The target was a DUF3284 domain-containing protein from Finegoldia, possibly a single domain of it.

Target sequence: MGELKKREEFKSDKSRVFQTIKDRLLDNSKPTGVENQYVIDNLGVTMTYTIKEIVENEKMYIDLNSKSIDGYLNFDFGDTNSGSFVDLDMKLHNKSLFGGLMNFVMDVEKLENKLVYELKKELGEL

Starting minibinder: SFEEFYREMSEAGDRSLREFKRRLRRRLKKSGDEDAEERVERIYRAAREEVQILIREIGLILSLFN

A model of the two together, with the target as the first chain:
Amino acid sequence: MGELKKREEFKSDKSRVFQTIKDRLLDNSKPTGVENQYVIDNLGVTMTYTIKEIVENEKMYIDLNSKSIDGYLNFDFGDTNSGSFVDLDMKLHNKSLFGGLMNFVMDVEKLENKLVYELKKELGEL
Amino acid sequence: SFEEFYREMSEAGDRSLREFKRRLRRRLKKSGDEDAEERVERIYRAAREEVQILIREIGLILSLFN
């Protein structure tokens, strides 16, 4: 089980960062028919996410649910002198009976760093 | 790369599962369980399946940005 809240800085302005995240979420998932709820079905498993709150260019709060995981990704956006920042609060809770065995997968810091890396790559900021 | 991340998670998972199996076997033998080896294998297979599912679910989270 793990939670990490961390500020990441970007060279892109916050509207571009916000839109990039939003576009990726929508491009990689399909609506379920339930309002604000989407599904990703790949690799023989399924993940459902629910947009709990979204304010254009300001915040995007997403709940994550699957067989093994309950969690969230909460993004808060702001301006810096030279671009933008994102405060990312990531929490993943493993529902498995073998929870202690799976701590290696639930290293939230490594996962958050990987997500930020991929986002920076998409923005051309590496 | 994404593949490298998956490989690293899988290798770490395999190490964790082997240690778990070893500890479980030791505990059940110490308790005098006549069916210790069969029970170890059954529990290990269940644990391995759970690890694989979790790794794939983490992969779906990461795929949101690929």

All structures and binding effects described here were computed, not measured.

The first candidate changed binder S to A at position 1, A to R at 46, A to L at 47 and V to M at 51. S1 had grazed target K114, both alanines had touched target F98, and V51 had met target M102. With these applied, binding was presumably maintained, and the starting design remained the template. L47 and M51 kept the same partners, while A1 and R46 had no steady ones. The larger side chains apparently added little.

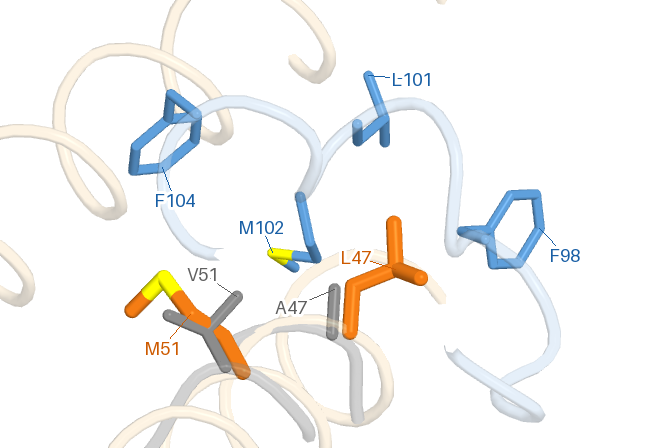
A to L at 47 and V to M at 51 near target F98 and M102, with old side chains gray, new ones orange and target residues blue. The close-ups each come from a single predicted structure, whose polar contacts are dashed; the text follows the consensus of the predictions, so the two can differ.

Next came F to Y at position 5, S to H at 16, L to N at 54 and L to M at 62. On the target, F5 had touched L111, S16 L101 and F104, L54 I69, M102 and M106, and L62 L111, K114 and L115. The binding outlook was likely neutral, leaving the template unchanged. N54 kept target M102 and hydrogen-bonded to target N94, perhaps offsetting lost nonpolar packing.

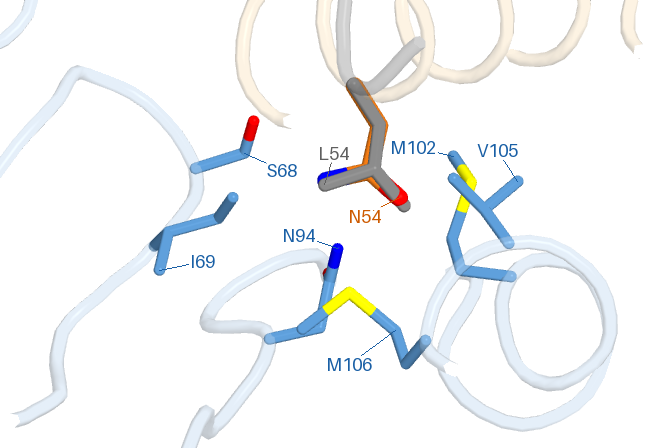
L to N at 54 among target I69, N94, M102 and M106.

A candidate combined Y to L at position 6, E to V at 57, I to V at 61 and F to R at 65. Y6 had lacked steady contacts, while E57 had hydrogen-bonded to target S66, S68 and the K67 backbone. I61 had packed against target M47, L64 and L92, and F65 against target I21 and L115. Predicted affinity went down. V57 lost the hydrogen bonds, V61 fell short of target L92, and R65 put a like charge beside target R24. Any of these could have hurt.

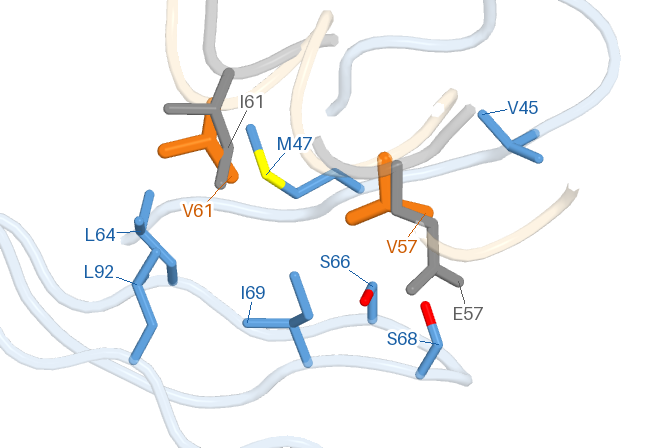
E to V at 57 and I to V at 61 near target M47, S66, S68 and L92.

The substitutions A to W at position 47, I to A at 58 and L to M at 62 followed. Their original target partners were F98 for A47, V105, M106 and L111 for I58, and L111, K114 and L115 for L62. With these applied, binding was presumably reduced. W47 reached more of the target and M62 kept its partners, but A58 made only glancing contact, plausibly leaving a hydrophobic space unfilled.

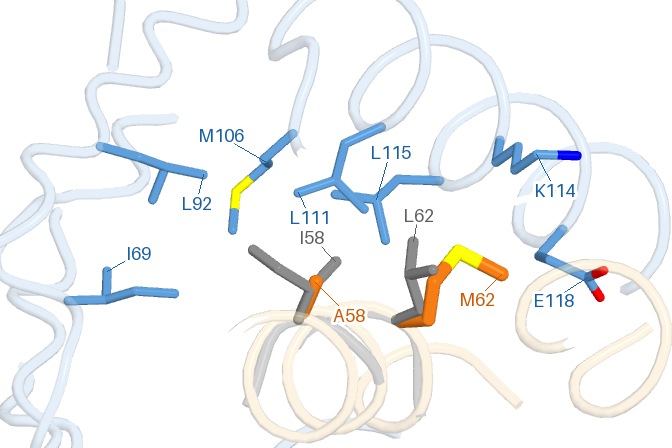
L to M at 62 and I to A at 58 near target M106, L111 and L115.

Another candidate carried S to E at position 16, L to K at 54, E to A at 57 and L to R at 64. S16 had bonded to the target L101 backbone and E57 to the target's serines, while the leucines had covered target I69, M102, M106, L25 and I40. The outlook for binding was likely negative. K54 bonded to target N94 and S96, and R64 to target S29, but A57 hardly made contact. The new bonds apparently could not replace the glutamate's bonds and the leucines' packing.

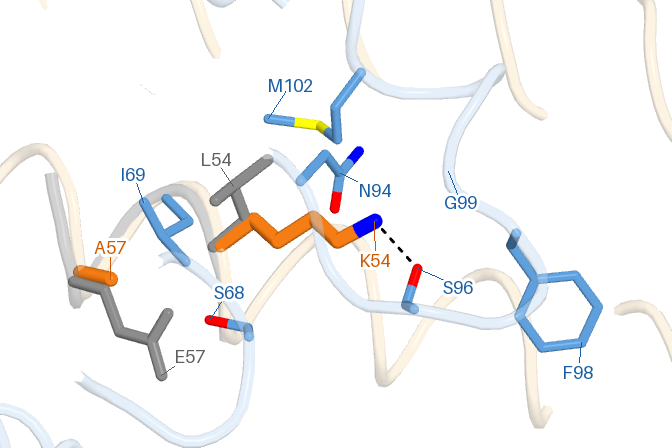
L to K at 54 and E to A at 57 near target S68, N94 and S96.

Y to L at position 6, S to Q at 16 and I to M at 43 were tried together. Y6 had had no steady partner, S16 had met target L101 and F104, and I43 had touched target F98. Computed affinity held steady, and the template stayed. Q16 kept target F104 without the backbone hydrogen bond, and M43 only brushed target F98, suggesting that these positions were tolerant.

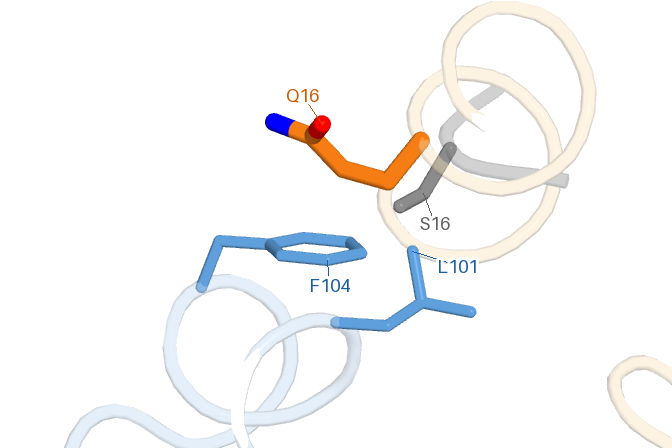
S to Q at 16 beside target L101 and F104.

Then came F to T at position 5, S to A at 16 and N to F at 66. F5 had rested on target L111, S16 on target L101 and F104, and N66 had skimmed target R24, N28 and E118. With these in place, binding was presumably maintained, with no change of template. T5 and A16 made little contact, while F66 lay against target E118 and bonded through its backbone to target R24. Gains and losses may have cancelled.

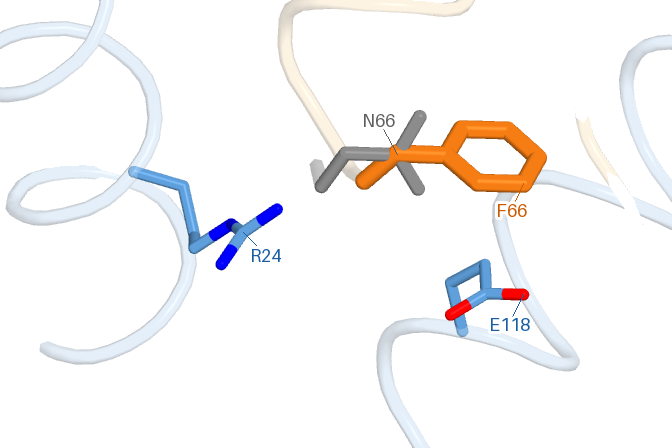
N to F at 66 beside target R24 and E118.

The next substitutions were Y to F at position 6, L to F at 17 and E to N at 57. Y6 had lacked steady contacts, L17 had grazed target L101, and E57 had bonded to the target's S66 to S68 stretch. The predicted outlook was strongly negative. No reliable bound arrangement emerged, so contacts could not explain it. The shorter, neutral asparagine may have been unable to replace the glutamate.

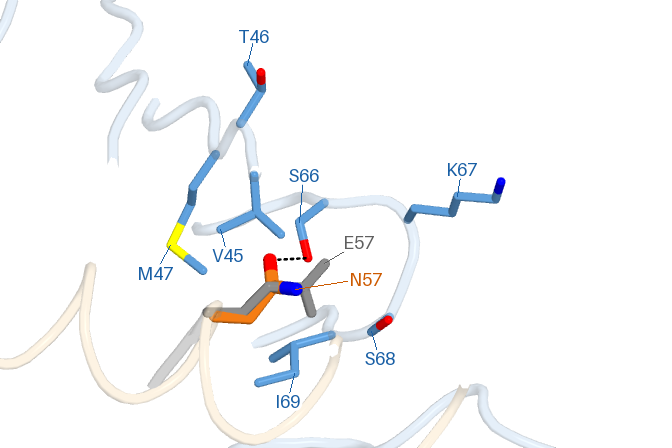
E to N at 57 near target S66, K67 and S68.

A candidate brought F to L at position 2, A to I at 12 and S to A at 63. F2 had brushed target K114, A12 had touched target F104, and the S63 backbone had bonded to target N28. Predicted affinity went up, and this became the template. L2 had no steady partner, I12 and A63 kept the old ones, and binder E8 gained a salt bridge to target K110. That bridge or isoleucine's larger nonpolar surface may have helped, though no substitution was isolated.

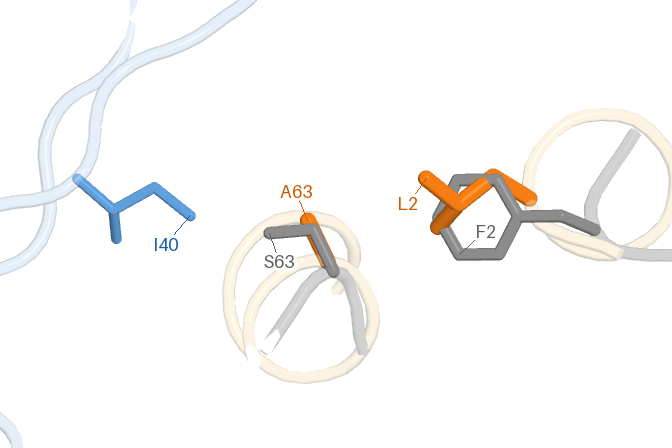
S to A at 63 and F to L at 2, shown with target I40.

On this template came A to F at position 47, E to I at 57 and L to M at 62. On the target, A47 had touched F98, E57 had bonded to S66 and S68, and L62 had met L111, K114 and L115. With these applied, binding was presumably much reduced. The complex could not be modelled reliably. M62 had been tolerated before, so suspicion fell on bulk at 47 or on isoleucine's inability to bond with the serines.

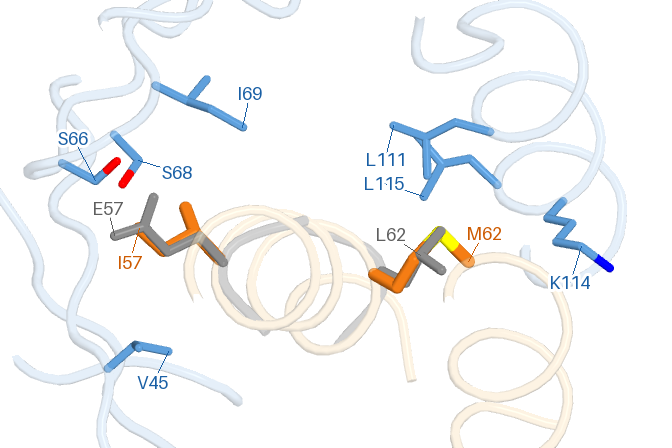
E to I at 57 and L to M at 62 near target S66, S68, L111 and K114.

The following candidate had M to F at position 9, L to Y at 62 and N to Q at 66. M9 had touched target V105, L62 target L111, K114 and L115, and the N66 backbone target R24. The binding outlook was likely positive, making it the new template. F9 lay along target K110 and K114, Y62 hydrogen-bonded to target E118, and Q66 kept the backbone bond. Binder E8 also paired with target K114. Aromatic rings plausibly suited the lysines' long nonpolar stems.

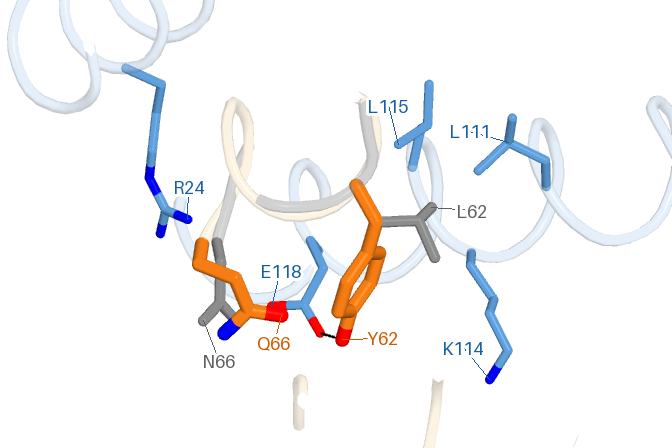
L to Y at 62 and N to Q at 66 near target R24, K114 and E118.

A to Q at position 47, E to F at 50 and E to K at 57 came next. A47 and E50 had touched target F98, with E50 bonding to target S96 and E57 to the target's S66 to S68 stretch. Modelled affinity went down sharply. Q47 and F50 left target F98, and the S96 bond disappeared. K57 still reached the serines but lost the backbone bonds, probably because an ammonium group cannot accept hydrogen bonds as a carboxylate does.

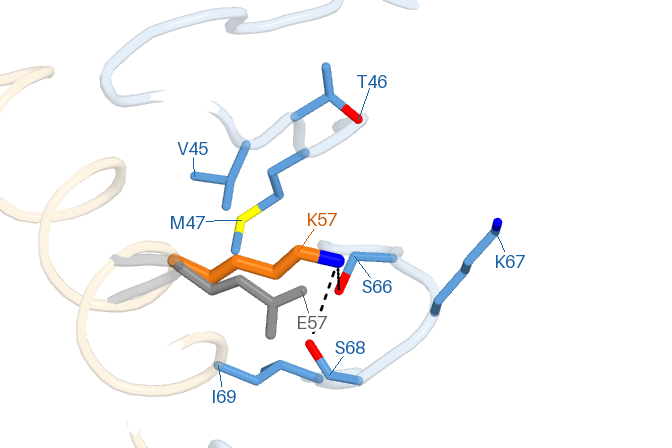
E to K at 57 near target S66, K67 and S68.

Another set was S to A at position 16, K to R at 21, R to K at 56 and I to L at 58. In this template S16 and I58 had only skimmed the target, near F104 and M106 respectively. K21 had lacked steady contacts, and R56 had touched target L43 and V45. With these applied, binding was presumably enhanced, and the candidate became the template. A16 settled against target F104 and L58 against target I69 and M106, while positions 21 and 56 behaved as before. Closer nonpolar packing was a plausible shared cause.

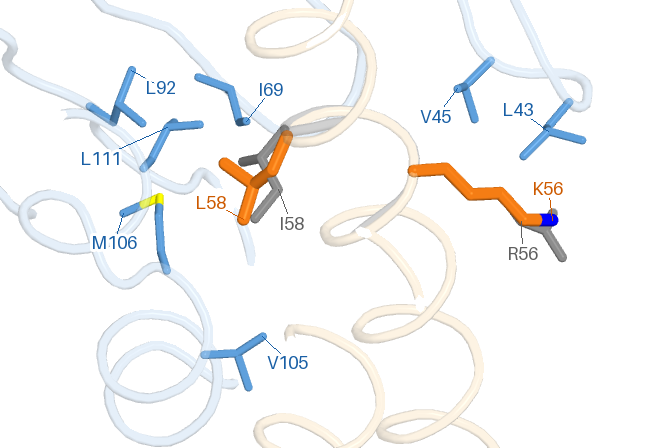
I to L at 58 and R to K at 56 near target L43, V45, I69 and M106.

A candidate then took F to V at position 5, I to F at 43, A to L at 46 and E to A at 50. F5 had covered target L111 and K114. The others had touched target F98, with E50 also bonding to target S96. The outlook for binding was likely negative. V5 lost target L111, F43 only grazed target F98, and A50 lost the hydrogen bond. L46 kept its contact, but apparently could not compensate.

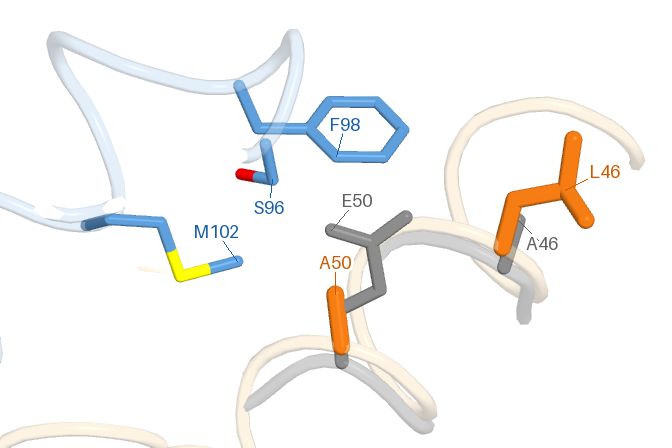
E to A at 50 and A to L at 46 near target S96, F98 and M102.

Y to R at position 6, L to E at 58 and F to L at 65 were combined. On the target, Y6 had touched L43, L58 I69 and M106, and F65 L25, L73, F75, L115 and L119. Predicted affinity fell. R6 kept its partner and E58 bonded to the target D107 backbone, but L65 no longer reached target L73, F75 or L119. A charge among nonpolar residues and a less filled pocket were both likely costs.

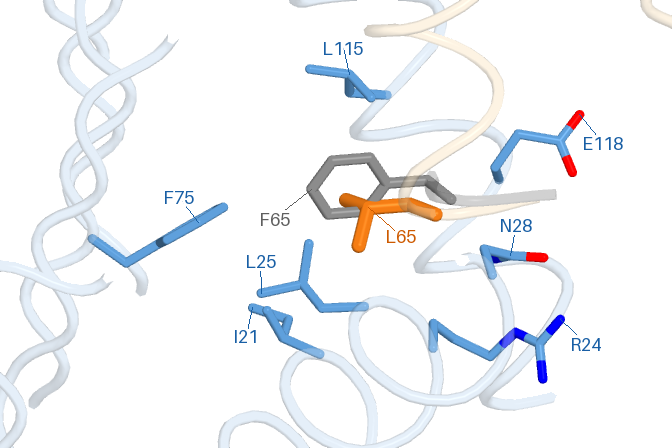
F to L at 65 among target I21, L25, F75 and L115.

Next were L to N at position 2, L to E at 58, I to V at 61 and L to E at 64. L2 had brushed target N42. The others had filled nonpolar sites on the target: L58 at I69 and M106, I61 at M47, L64, L92 and L111, and binder L64 at L25, I40 and Y49. With these applied, binding was presumably reduced. E58 kept only target M106, V61 touched only target L115, and E64 lost the backbone bond to target N28. Shielding carboxylates from water probably added to the cost.

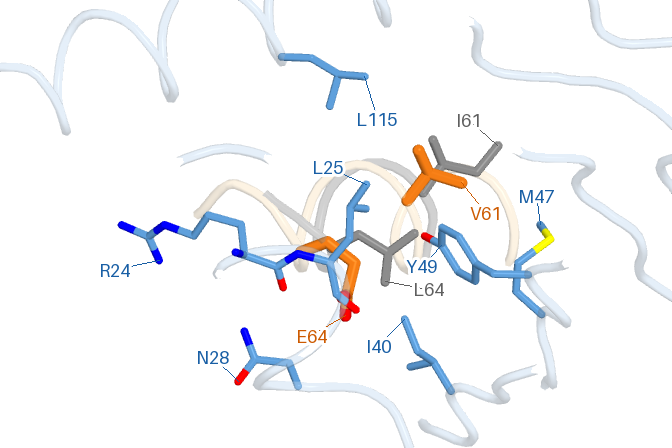
L to E at 64 and I to V at 61 near target L25, I40, M47 and Y49.

A candidate carried L to M at position 17, L to W at 58 and A to N at 63. L17 had touched target L101, L58 target I69 and M106, and the A63 backbone target N28. The predicted outlook was strongly negative. M17 and N63 kept their partners. W58 reached further, to target L92, D107, V108 and L111, while binder F9 lost target D107 and L111. The large ring may have crowded the site.

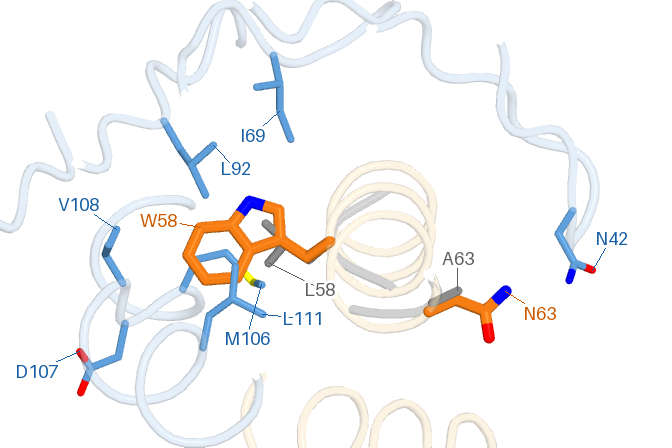
L to W at 58 and A to N at 63 near target N42, I69, M106 and L111.

The best design was the last template, predicted to bind far better than the start, with a confidently modelled interface. It carried L2, F9, I12, A16, R21, K56, L58, Y62, A63 and Q66.

Final sequence: SLEEFYREFSEIGDRALREFRRRLRRRLKKSGDEDAEERVERIYRAAREEVQILIKELGLIYALFQ

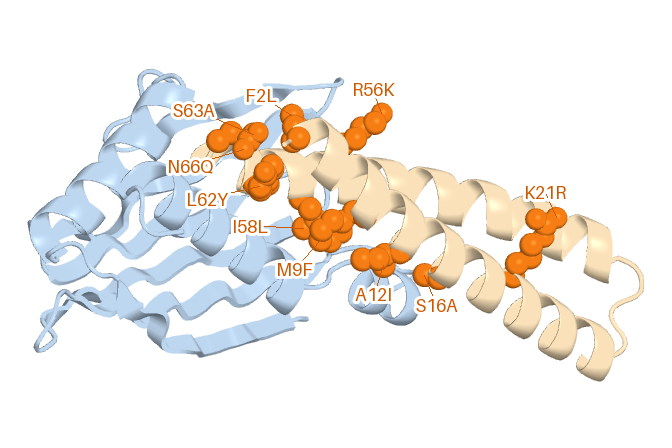
The final complex, with the target pale blue, the binder pale orange and side chains differing from the start as orange spheres.

Although substitutions always came in groups, the predictions favored a largely hydrophobic second helix with a polar anchor. The anchor was binder E57, bonding to target S66, K67 and S68, and every candidate replacing it fared worse. The favored core had a medium aliphatic side chain at 58, branched nonpolar ones at 60, 61 and 64, and an aromatic at 65. Around it, the predictions favored binder E50 by target S96, Y62 by target E118, and E8 and F9 by target K110 and K114. They argued against alanine, glutamate or tryptophan at 58, shortening 61, and charges at 64 or 65.